# Designing a minibinder for a Methanosphaera flavodoxin-like protein

Target, a flavodoxin-like domain-containing protein from unclassified Methanosphaera: MRNLIIYYSYSGKTCLVVNTMKKELNSHVMDIADFNIHKTLLEYMFPTVIDSAITNHYVIHTDYYDTIFIGTPVWFGSITPAIHKVIKDLDLKGKNVILFNTMKIAGADHAIKRAKKVVEKQGANVIAAFTINTNTNKNNIIQSTINTINELKQKNIITS

Starting binder: MLSKEEYREKKAEMISLLNDALQLMRKNGDNPASAEEILERWKERDPELYEKFMKLYEEVKARQ

Predicted complex (target, then binder):
């Protein structure tokens, strides 16, 4: 099972959740905050392939992965319009998507609902969504993240 | 010679290693602004990961 986690590193607690998920899923990760840095290096290292096609699709290579986890704050209030456009340009047609939120704020459920509409409009299959409460200590964050991933495995939403 | 599937796998791993390196650089207060600076800081911070990345890069580049 090939997993990718797409997220925006707006806090150290979000990174803790994502790093825990990475280990439990044996997944690749993509921090959208680093998108321009990724693009800069890849354009330097592959100059004979550089054109408009090396853009978002080359950096975020979705066709390799079976399941894509997408952090919902990446679209609302915490990212630039340019990063929002990167997510909207992803090729998610027929792709299994799991949405997650690492913020415990009044808008968290709304952020998941809005993200679901955006990715479903791109043809994605949203197969699950979850929130990790990060307003607690590090050990509780790690354990609740592990428990959530194990629940997805037990429900056969993802495979080990 | 890389098959089409091996190429996709190695490219995906290569890009994922870059993300790991950038996370490490951020933890150390690095703020690279150019491709050369990214590679220099990476080699300084984690030479083993850097060499793994460069090996993947050479394999991916050779297919192109």
């Amino acid at each position: 099972m090939r997993n990718l986690i797409i997220y925006y590193s707006y806090s150290g607690k979000t990174c803790l959740v994502v790093n825990t998920m990475k280990k439990e899923l044996n997944s690749h990760v993509m921090d959208i905050a680093d998108f321009n840095i990724h693009k800069t290096l890849l354009e330097y290292m592959f100059p004979t392939v550089i054109d408009s096609a090396i853009t978002n699709h080359y950096v975020i290579h979705t066709d390799y992965y079976d399941t894509i986890f997408i952090g919902t704050p990446v679209w609302f209030g915490s990212i630039t319009p340019a990063i929002h456009k990167v997510i909207k340009d992803l090729d998610l047609k027929g792709k299994n998507v799991i949405l997650f939120n690492t913020m415990k704020i009044a808008g968290a459920d709304h952020a998941i609902k809005r993200a679901k509409k955006v990715v479903e409009k791109q043809g994605a299959n949203v197969i699950a969504a979850f929130t990790i409460n990060t307003n607690t200590n590090k050990n509780n964050i790690i354990q609740s993240t592990i428990n959530t991933i194990n629940e997805l495995k037990q429900k056969n939403i993802i495979t080990s | 010679m890389l098959s089409k599937e091996e190429y996709r796998e190695k490219k995906a791993e290569m890009i994922s290693l870059l993300n790991d390196a950038l996370q490490l650089m951020r933890k150390n207060g690095d703020n690279p602004a150019s491709a050369e600076e990214i590679l220099e800081r990476w080699k300084e911070r984690d030479p083993e990961l850097y060499e793994k990345f460069m090996k993947l890069y050479e394999e991916v580049k050779a297919r192109q």

All structures and outcomes here are computed predictions, untested by experiment.

## Mutant 1

Problem: In the starting binder, our reference, Glu5 (helix 1) pairs with target Arg2, Leu18 (helix 1) rests on target His38 and Leu41, and Val60 (helix 3) meets target Phe46. What do p.Glu5Arg, p.Leu18Ile and p.Val60Phe do?

Solution: The modelled interface deteriorates sharply, leaving no reliable pose. Charge repulsion or crowding could be responsible.

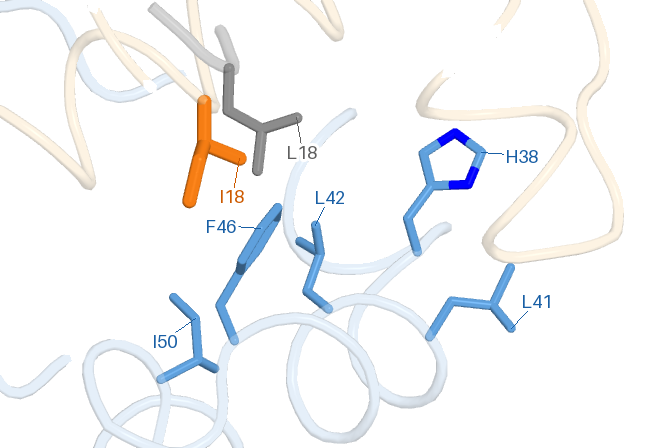
Binder p.Leu18Ile near target His38 and Leu41, with the old side chain gray, the new orange and target residues blue. Throughout, dashed lines are the polar contacts of just the one model drawn; the text counts only contacts that most of the models share.

## Mutant 2

Problem: Binder Leu18 touches target His38 and Leu41, Ala35 (helix 2) touches target Leu41 and Tyr44, and Lys61 (helix 3) grazes target Phe46. How do p.Leu18Met, p.Ala35Leu and p.Lys61Pro fare?

Solution: The mutant scores far below the reference and cannot be placed confidently. Proline may disrupt helix 3, though no swap is isolated.

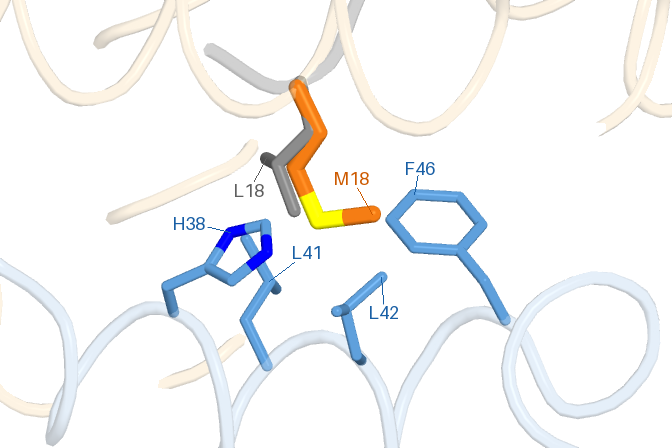
Binder p.Leu18Met near target His38 and Leu41.

## Mutant 3

Problem: Binder Asn19 (helix 1) lies against target Val29 and hydrogen-bonds to the target's Asp31 backbone. What follows from p.Asn19Thr?

Solution: The modelled interface improves, and this mutant becomes the reference. Threonine still touches Val29 but now hydrogen-bonds to its backbone and to target His38. A short, branched side chain with a hydroxyl seems suited to bridging this strand and helix. Elsewhere, binder Arg8 forms a salt bridge with target Asp63.

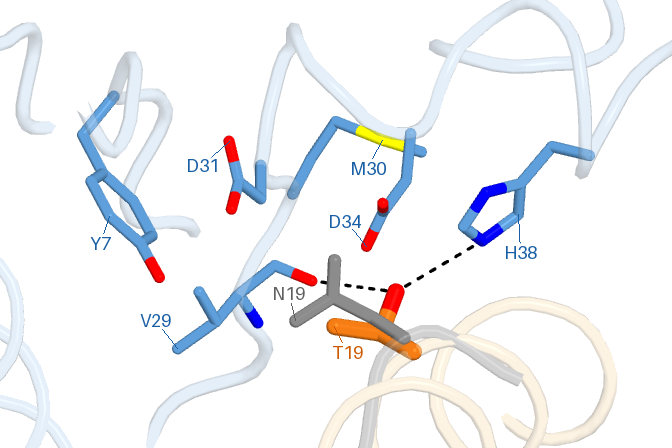
Binder p.Asn19Thr near target Val29, Asp31 and His38.

## Mutant 4

Problem: In helix 1, binder Arg8 pairs with target Asp63, and Leu22 covers target Asp34 and Ile37. Binder Leu39 (helix 2) meets target Leu41, Tyr44 and Met45. What about p.Arg8Pro, p.Leu22Ala and p.Leu39Asp?

Solution: The mutant is far inferior by the score, with no dependable pose. Losing a salt bridge, shrinking a leucine and putting charge against a hydrophobic patch could each hurt.

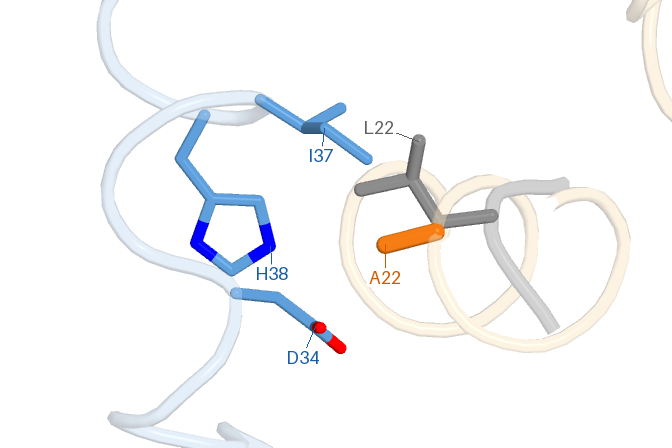
Binder p.Leu22Ala near target Asp34 and Ile37.

## Mutant 5

Problem: Binder Ala12 and Ile15 (helix 1) touch target Tyr64 and Leu42 respectively, while Phe53 (helix 3) touches target Met45. How do p.Ala12Leu, p.Ile15Ser and p.Phe53Trp compare?

Solution: The mutant scores below the reference. Leucine additionally reaches target His61 and Tyr65, and tryptophan target Leu41, but serine only skims target Met30, His38 and Val59. The added packing may not offset losses such as the Leu42 contact.

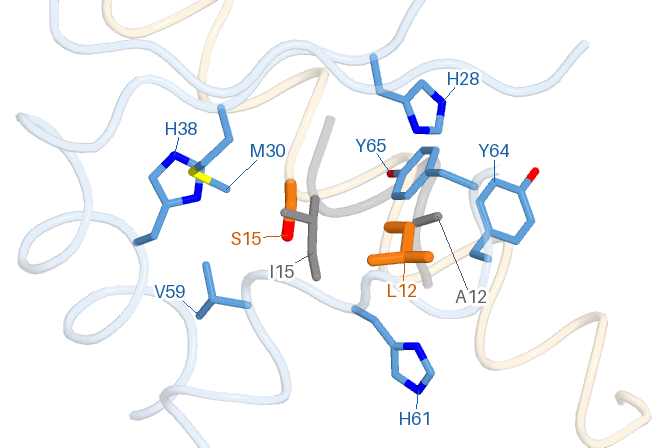
Binder p.Ala12Leu and p.Ile15Ser near target Met30, His61 and Tyr64.

## Mutant 6

Problem: Binder Ser16 (helix 1) touches target His28. In helix 2, binder Ala35 meets target Leu41 and Tyr44, and Glu36 also meets Tyr44. What do p.Ser16Asp, p.Ala35Pro and p.Glu36Lys bring?

Solution: This mutant is superior by the score and replaces the reference. Aspartate keeps His28, adding a salt bridge to target Lys22 and a hydrogen bond to the target's Val29 backbone. Proline adds target Thr40 to alanine's contacts, while lysine scarcely reaches Tyr44. Charge pairing and ring packing may both help, but cannot be separated.

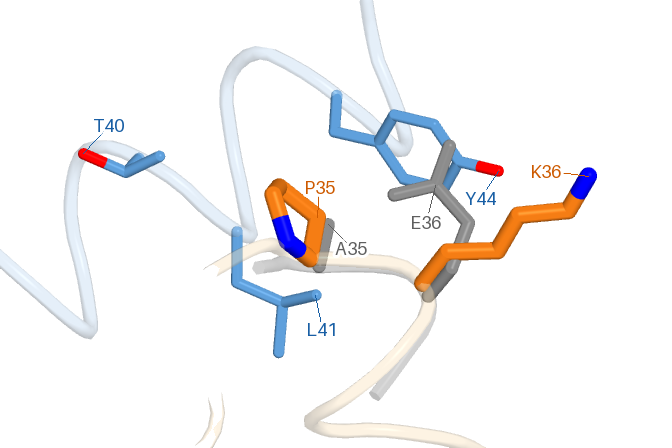
Binder p.Ala35Pro and p.Glu36Lys near target Thr40, Leu41 and Tyr44.

## Mutant 7

Problem: Binder Ala12 sits against target His61 and Tyr64. What happens with p.Ala12Arg?

Solution: The modelled interface deteriorates severely, and its geometry becomes uncertain. Leucine here still allowed a pose, so arginine's charge or extra length may suit this aromatic site poorly.

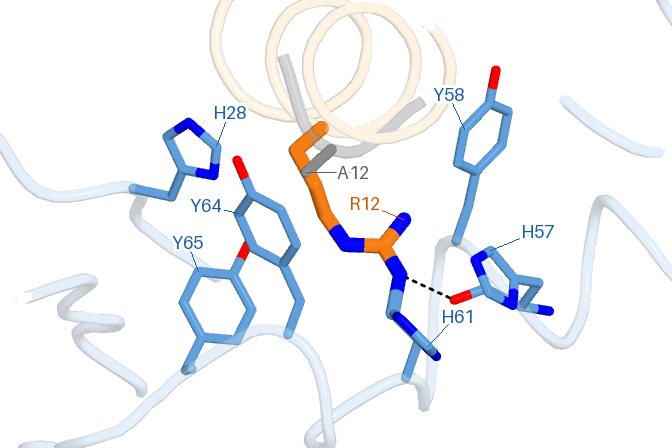
Binder p.Ala12Arg near target His61 and Tyr64.

## Mutant 8

Problem: Binder Ile15 leans on target Leu42. What is the effect of p.Ile15Ala?

Solution: The score falls far below the reference's, with no trustworthy placement. Lost hydrophobic packing may matter in this background, although mutant 5 kept a pose with serine here.

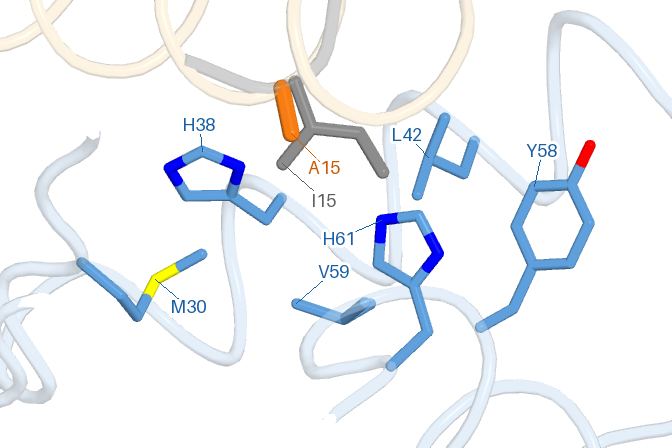
Binder p.Ile15Ala, overlaid on the reference pose, near target Leu42.

## Mutant 9

Problem: Binder Met14 (helix 1) touches target Phe46, and Ile15 target Leu42. Binder Tyr57 (helix 3) covers target Met45 and Phe46 and hydrogen-bonds to the Met45 backbone. How do p.Met14His, p.Ile15Val and p.Tyr57Leu perform?

Solution: They leave the mutant far inferior by the score, without a settled pose. Leucine cannot make tyrosine's hydrogen bond, and the swaps may jointly weaken hydrophobic packing.

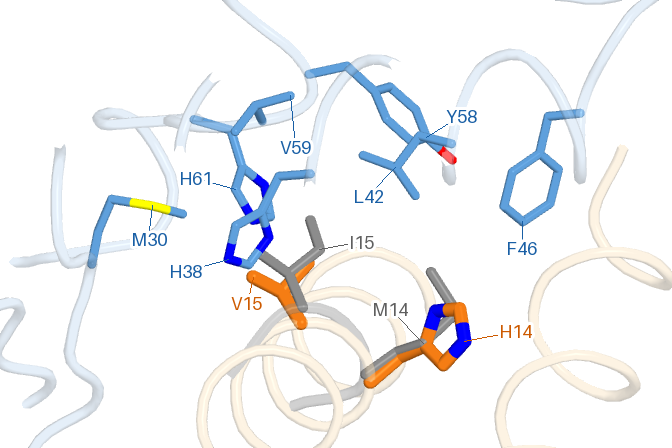
Binder p.Met14His and p.Ile15Val, overlaid on the reference pose, near target Leu42 and Phe46.

## Mutant 10

Problem: Binder Met54 (helix 3) contacts target Met45. What does p.Met54Val change?

Solution: The modelled interface deteriorates. Valine makes no lasting target contact, probably because it lacks methionine's reach.

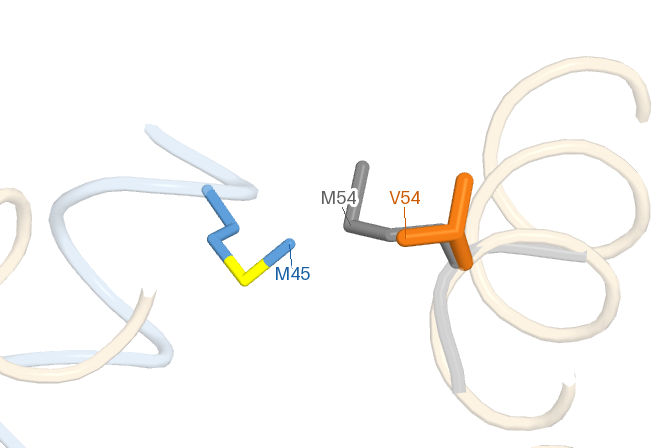
Binder p.Met54Val near target Met45.

## Mutant 11

Problem: Binder Ala12 touches target His61 and Tyr64, Leu18 touches target His38 and Leu41, and Leu39 touches target Leu41 and Met45. What results from p.Ala12Tyr, p.Leu18Glu and p.Leu39Pro?

Solution: The mutant scores far below the reference, and its placement is unreliable. Crowding, a buried charge and a distorted helix are all possible causes.

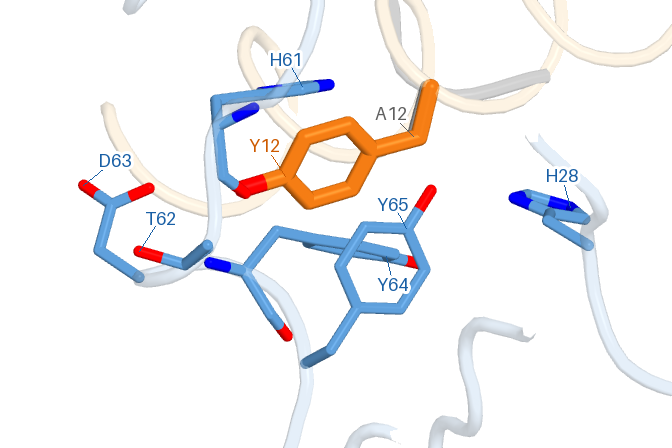
Binder p.Ala12Tyr, overlaid on the reference pose, near target His61 and Tyr64.

## Mutant 12

Problem: Binder Gln23 (helix 1) hydrogen-bonds to target Tyr7. How does p.Gln23His fare?

Solution: By the score it is much inferior, and no clear pose emerges. Histidine may not reproduce that bond, though this need not explain so large a drop.

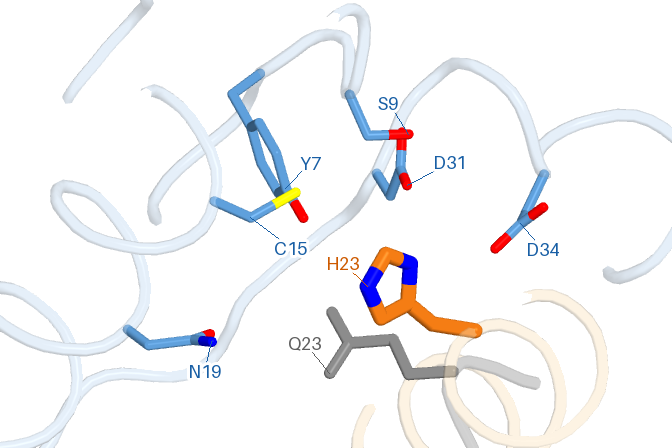
Binder p.Gln23His, overlaid on the reference pose, near target Tyr7 and Asn19.

## Mutant 13

Problem: Binder Arg26 (helix 1) forms a salt bridge with target Asp34. What comes of p.Arg26Gln?

Solution: The modelled interface deteriorates greatly and loses its defined pose. Glutamine is polar but neutral, suggesting that this acidic patch favors a positive charge.

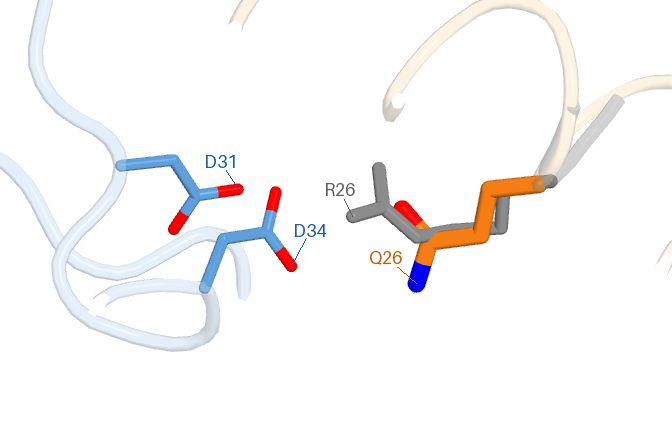
Binder p.Arg26Gln, overlaid on the reference pose, near target Asp31 and Asp34.

## Mutant 14

Problem: In helix 1, binder Lys11 touches target Tyr58 and His61, Ile15 touches target Leu42, and Gln23 bonds to target Tyr7. What do p.Lys11Met, p.Ile15Ala and p.Gln23His do together?

Solution: The mutant scores above the reference and takes its place. Methionine lies against target Phe46 and His61. Alanine only brushes target Met30, His38 and Val59, and histidine brushes target Asn19.

The latter two swaps each scored far lower alone, so their effects depend on context. Methionine's nonpolar packing may compensate, but it is never tested alone, and the contacts do not fully explain the reversal.

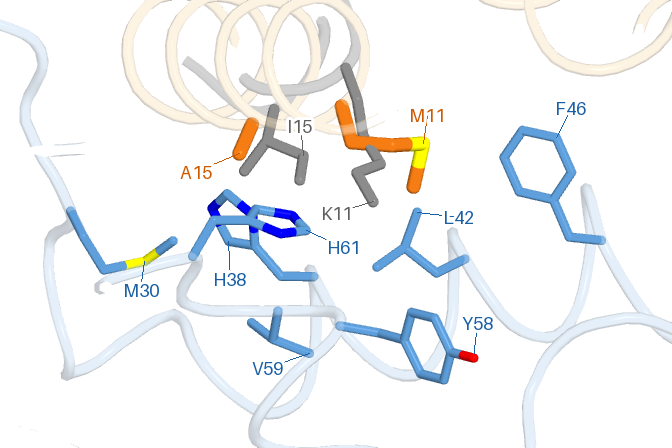
Binder p.Lys11Met and p.Ile15Ala near target Leu42, Phe46 and His61.

## Mutant 15

Problem: In helix 1, binder Tyr7 grazes target Tyr58, Thr19 bonds to target Val29 and His38, and Arg26 pairs with target Asp31 and Asp34. What about p.Tyr7Arg, p.Thr19Ser and p.Arg26Leu?

Solution: The modelled interface deteriorates steeply, with no credible pose. Losing arginine's charge at 26 is a likely contributor, given mutant 13; serine also lacks threonine's methyl group.

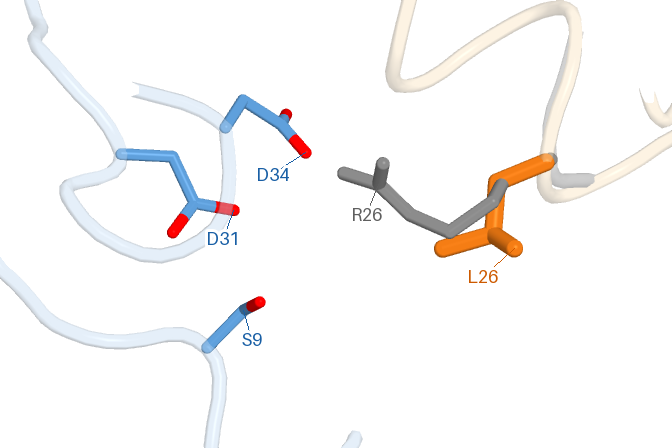
Binder p.Arg26Leu, overlaid on the reference pose, near target Asp31 and Asp34.

## Mutant 16

Problem: Binder Lys61 makes only glancing contact with target Phe46. What does p.Lys61Leu do?

Solution: The mutant lands far below the reference by the score and has no assured placement. The contacts do not explain this.

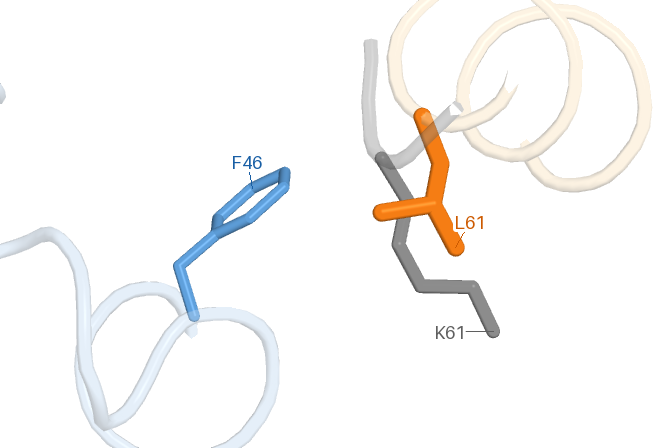
Binder p.Lys61Leu, overlaid on the reference pose, near target Phe46.

## Mutant 17

Problem: Binder Arg26 bridges target Asp31 and Asp34. How does p.Arg26Pro compare?

Solution: It is far inferior by the score, leaving the pose unresolved. Like glutamine and leucine, proline removes the charge, the likely common cause; it may also distort helix 1.

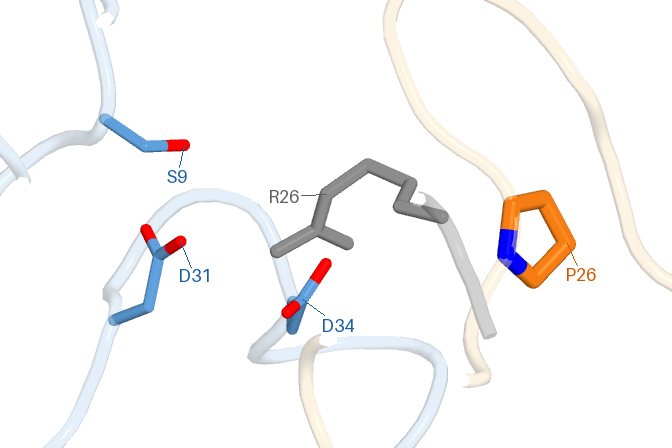
Binder p.Arg26Pro, overlaid on the reference pose, near target Asp31 and Asp34.

## Mutant 18

Problem: Binder Asp16 and Asp20 (helix 1) both pair with target Lys22, and Asp16 also contacts target His28 and Val29. Binder Lys61 skims target Phe46. What follows from p.Asp16Leu, p.Asp20Gln and p.Lys61Trp?

Solution: The modelled interface deteriorates drastically, giving no firm pose. Lys22 loses its acidic partners, but replacing Lys61 alone was also costly, so the cause is unclear.

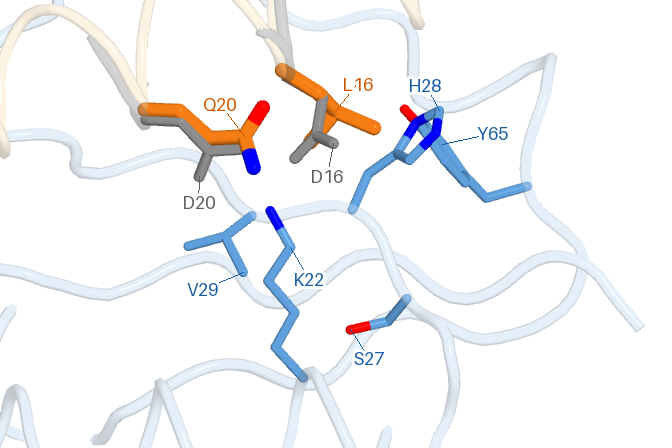
Binder p.Asp16Leu and p.Asp20Gln, overlaid on the reference pose, near target Lys22 and His28.

## Mutant 19

Problem: Binder Ala12 touches target Tyr64, Thr19 bonds to target Val29 and His38, and Ile38 (helix 2) grazes target Ile37. How do p.Ala12Asn, p.Thr19Leu and p.Ile38Phe fare?

Solution: The mutant scores far below the reference, with its position in doubt. Leucine cannot make threonine's side-chain hydrogen bonds, and the other swaps may crowd their sites.

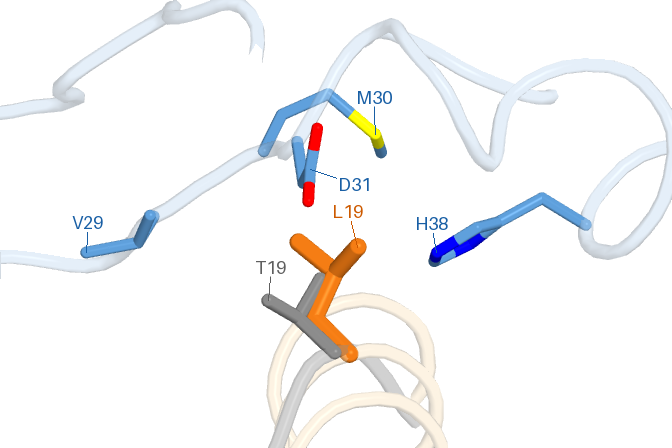
Binder p.Thr19Leu, overlaid on the reference pose, near target Val29 and His38.

## What the predictions favor

Mutant 14 is the best overall, scoring far above the start with a confidently predicted interface. It carries p.Lys11Met, p.Ile15Ala, p.Ser16Asp, p.Asn19Thr, p.Gln23His, p.Ala35Pro and p.Glu36Lys.

Final binder: MLSKEEYREKMAEMADLLTDALHLMRKNGDNPASPKEILERWKERDPELYEKFMKLYEEVKARQ

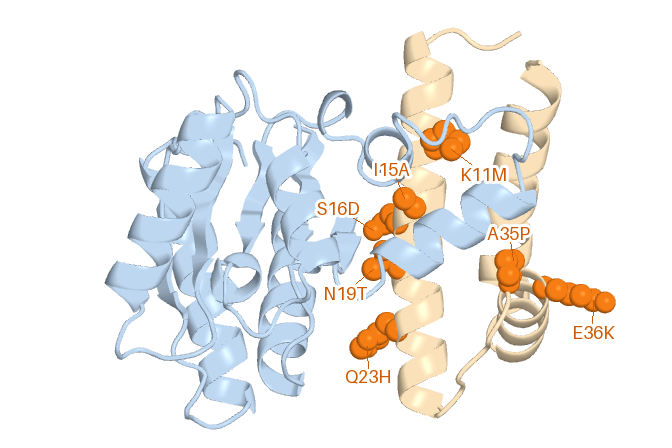
The final complex, with the target pale blue, the binder pale orange and side chains differing from the start as orange spheres.

The predictions favor hydrophobic cover over target Ile37, Leu41, Tyr44, Met45 and Phe46. The binder supplies it through Met11, Met14, Leu18, Leu22, Pro35, Leu39, Phe53, Met54, Tyr57 and Val60, with a small Ala12 against target Tyr64.

They also favor matched polar partners. On the binder, these are threonine at 19 for target Val29 and His38, arginine at 26 for target Asp31 and Asp34, aspartates at 16 and 20 for target Lys22, and arginine at 8 for target Asp63. Single swaps directly support the choices at 19 and 26.

The predictions argue against neutralizing binder position 26, shortening 54, or placing arginine at 12 or leucine at 61. Evidence against charges on the hydrophobic face comes only from combined swaps. Ala15 and His23 are favored only together with Met11, so neither should be copied alone.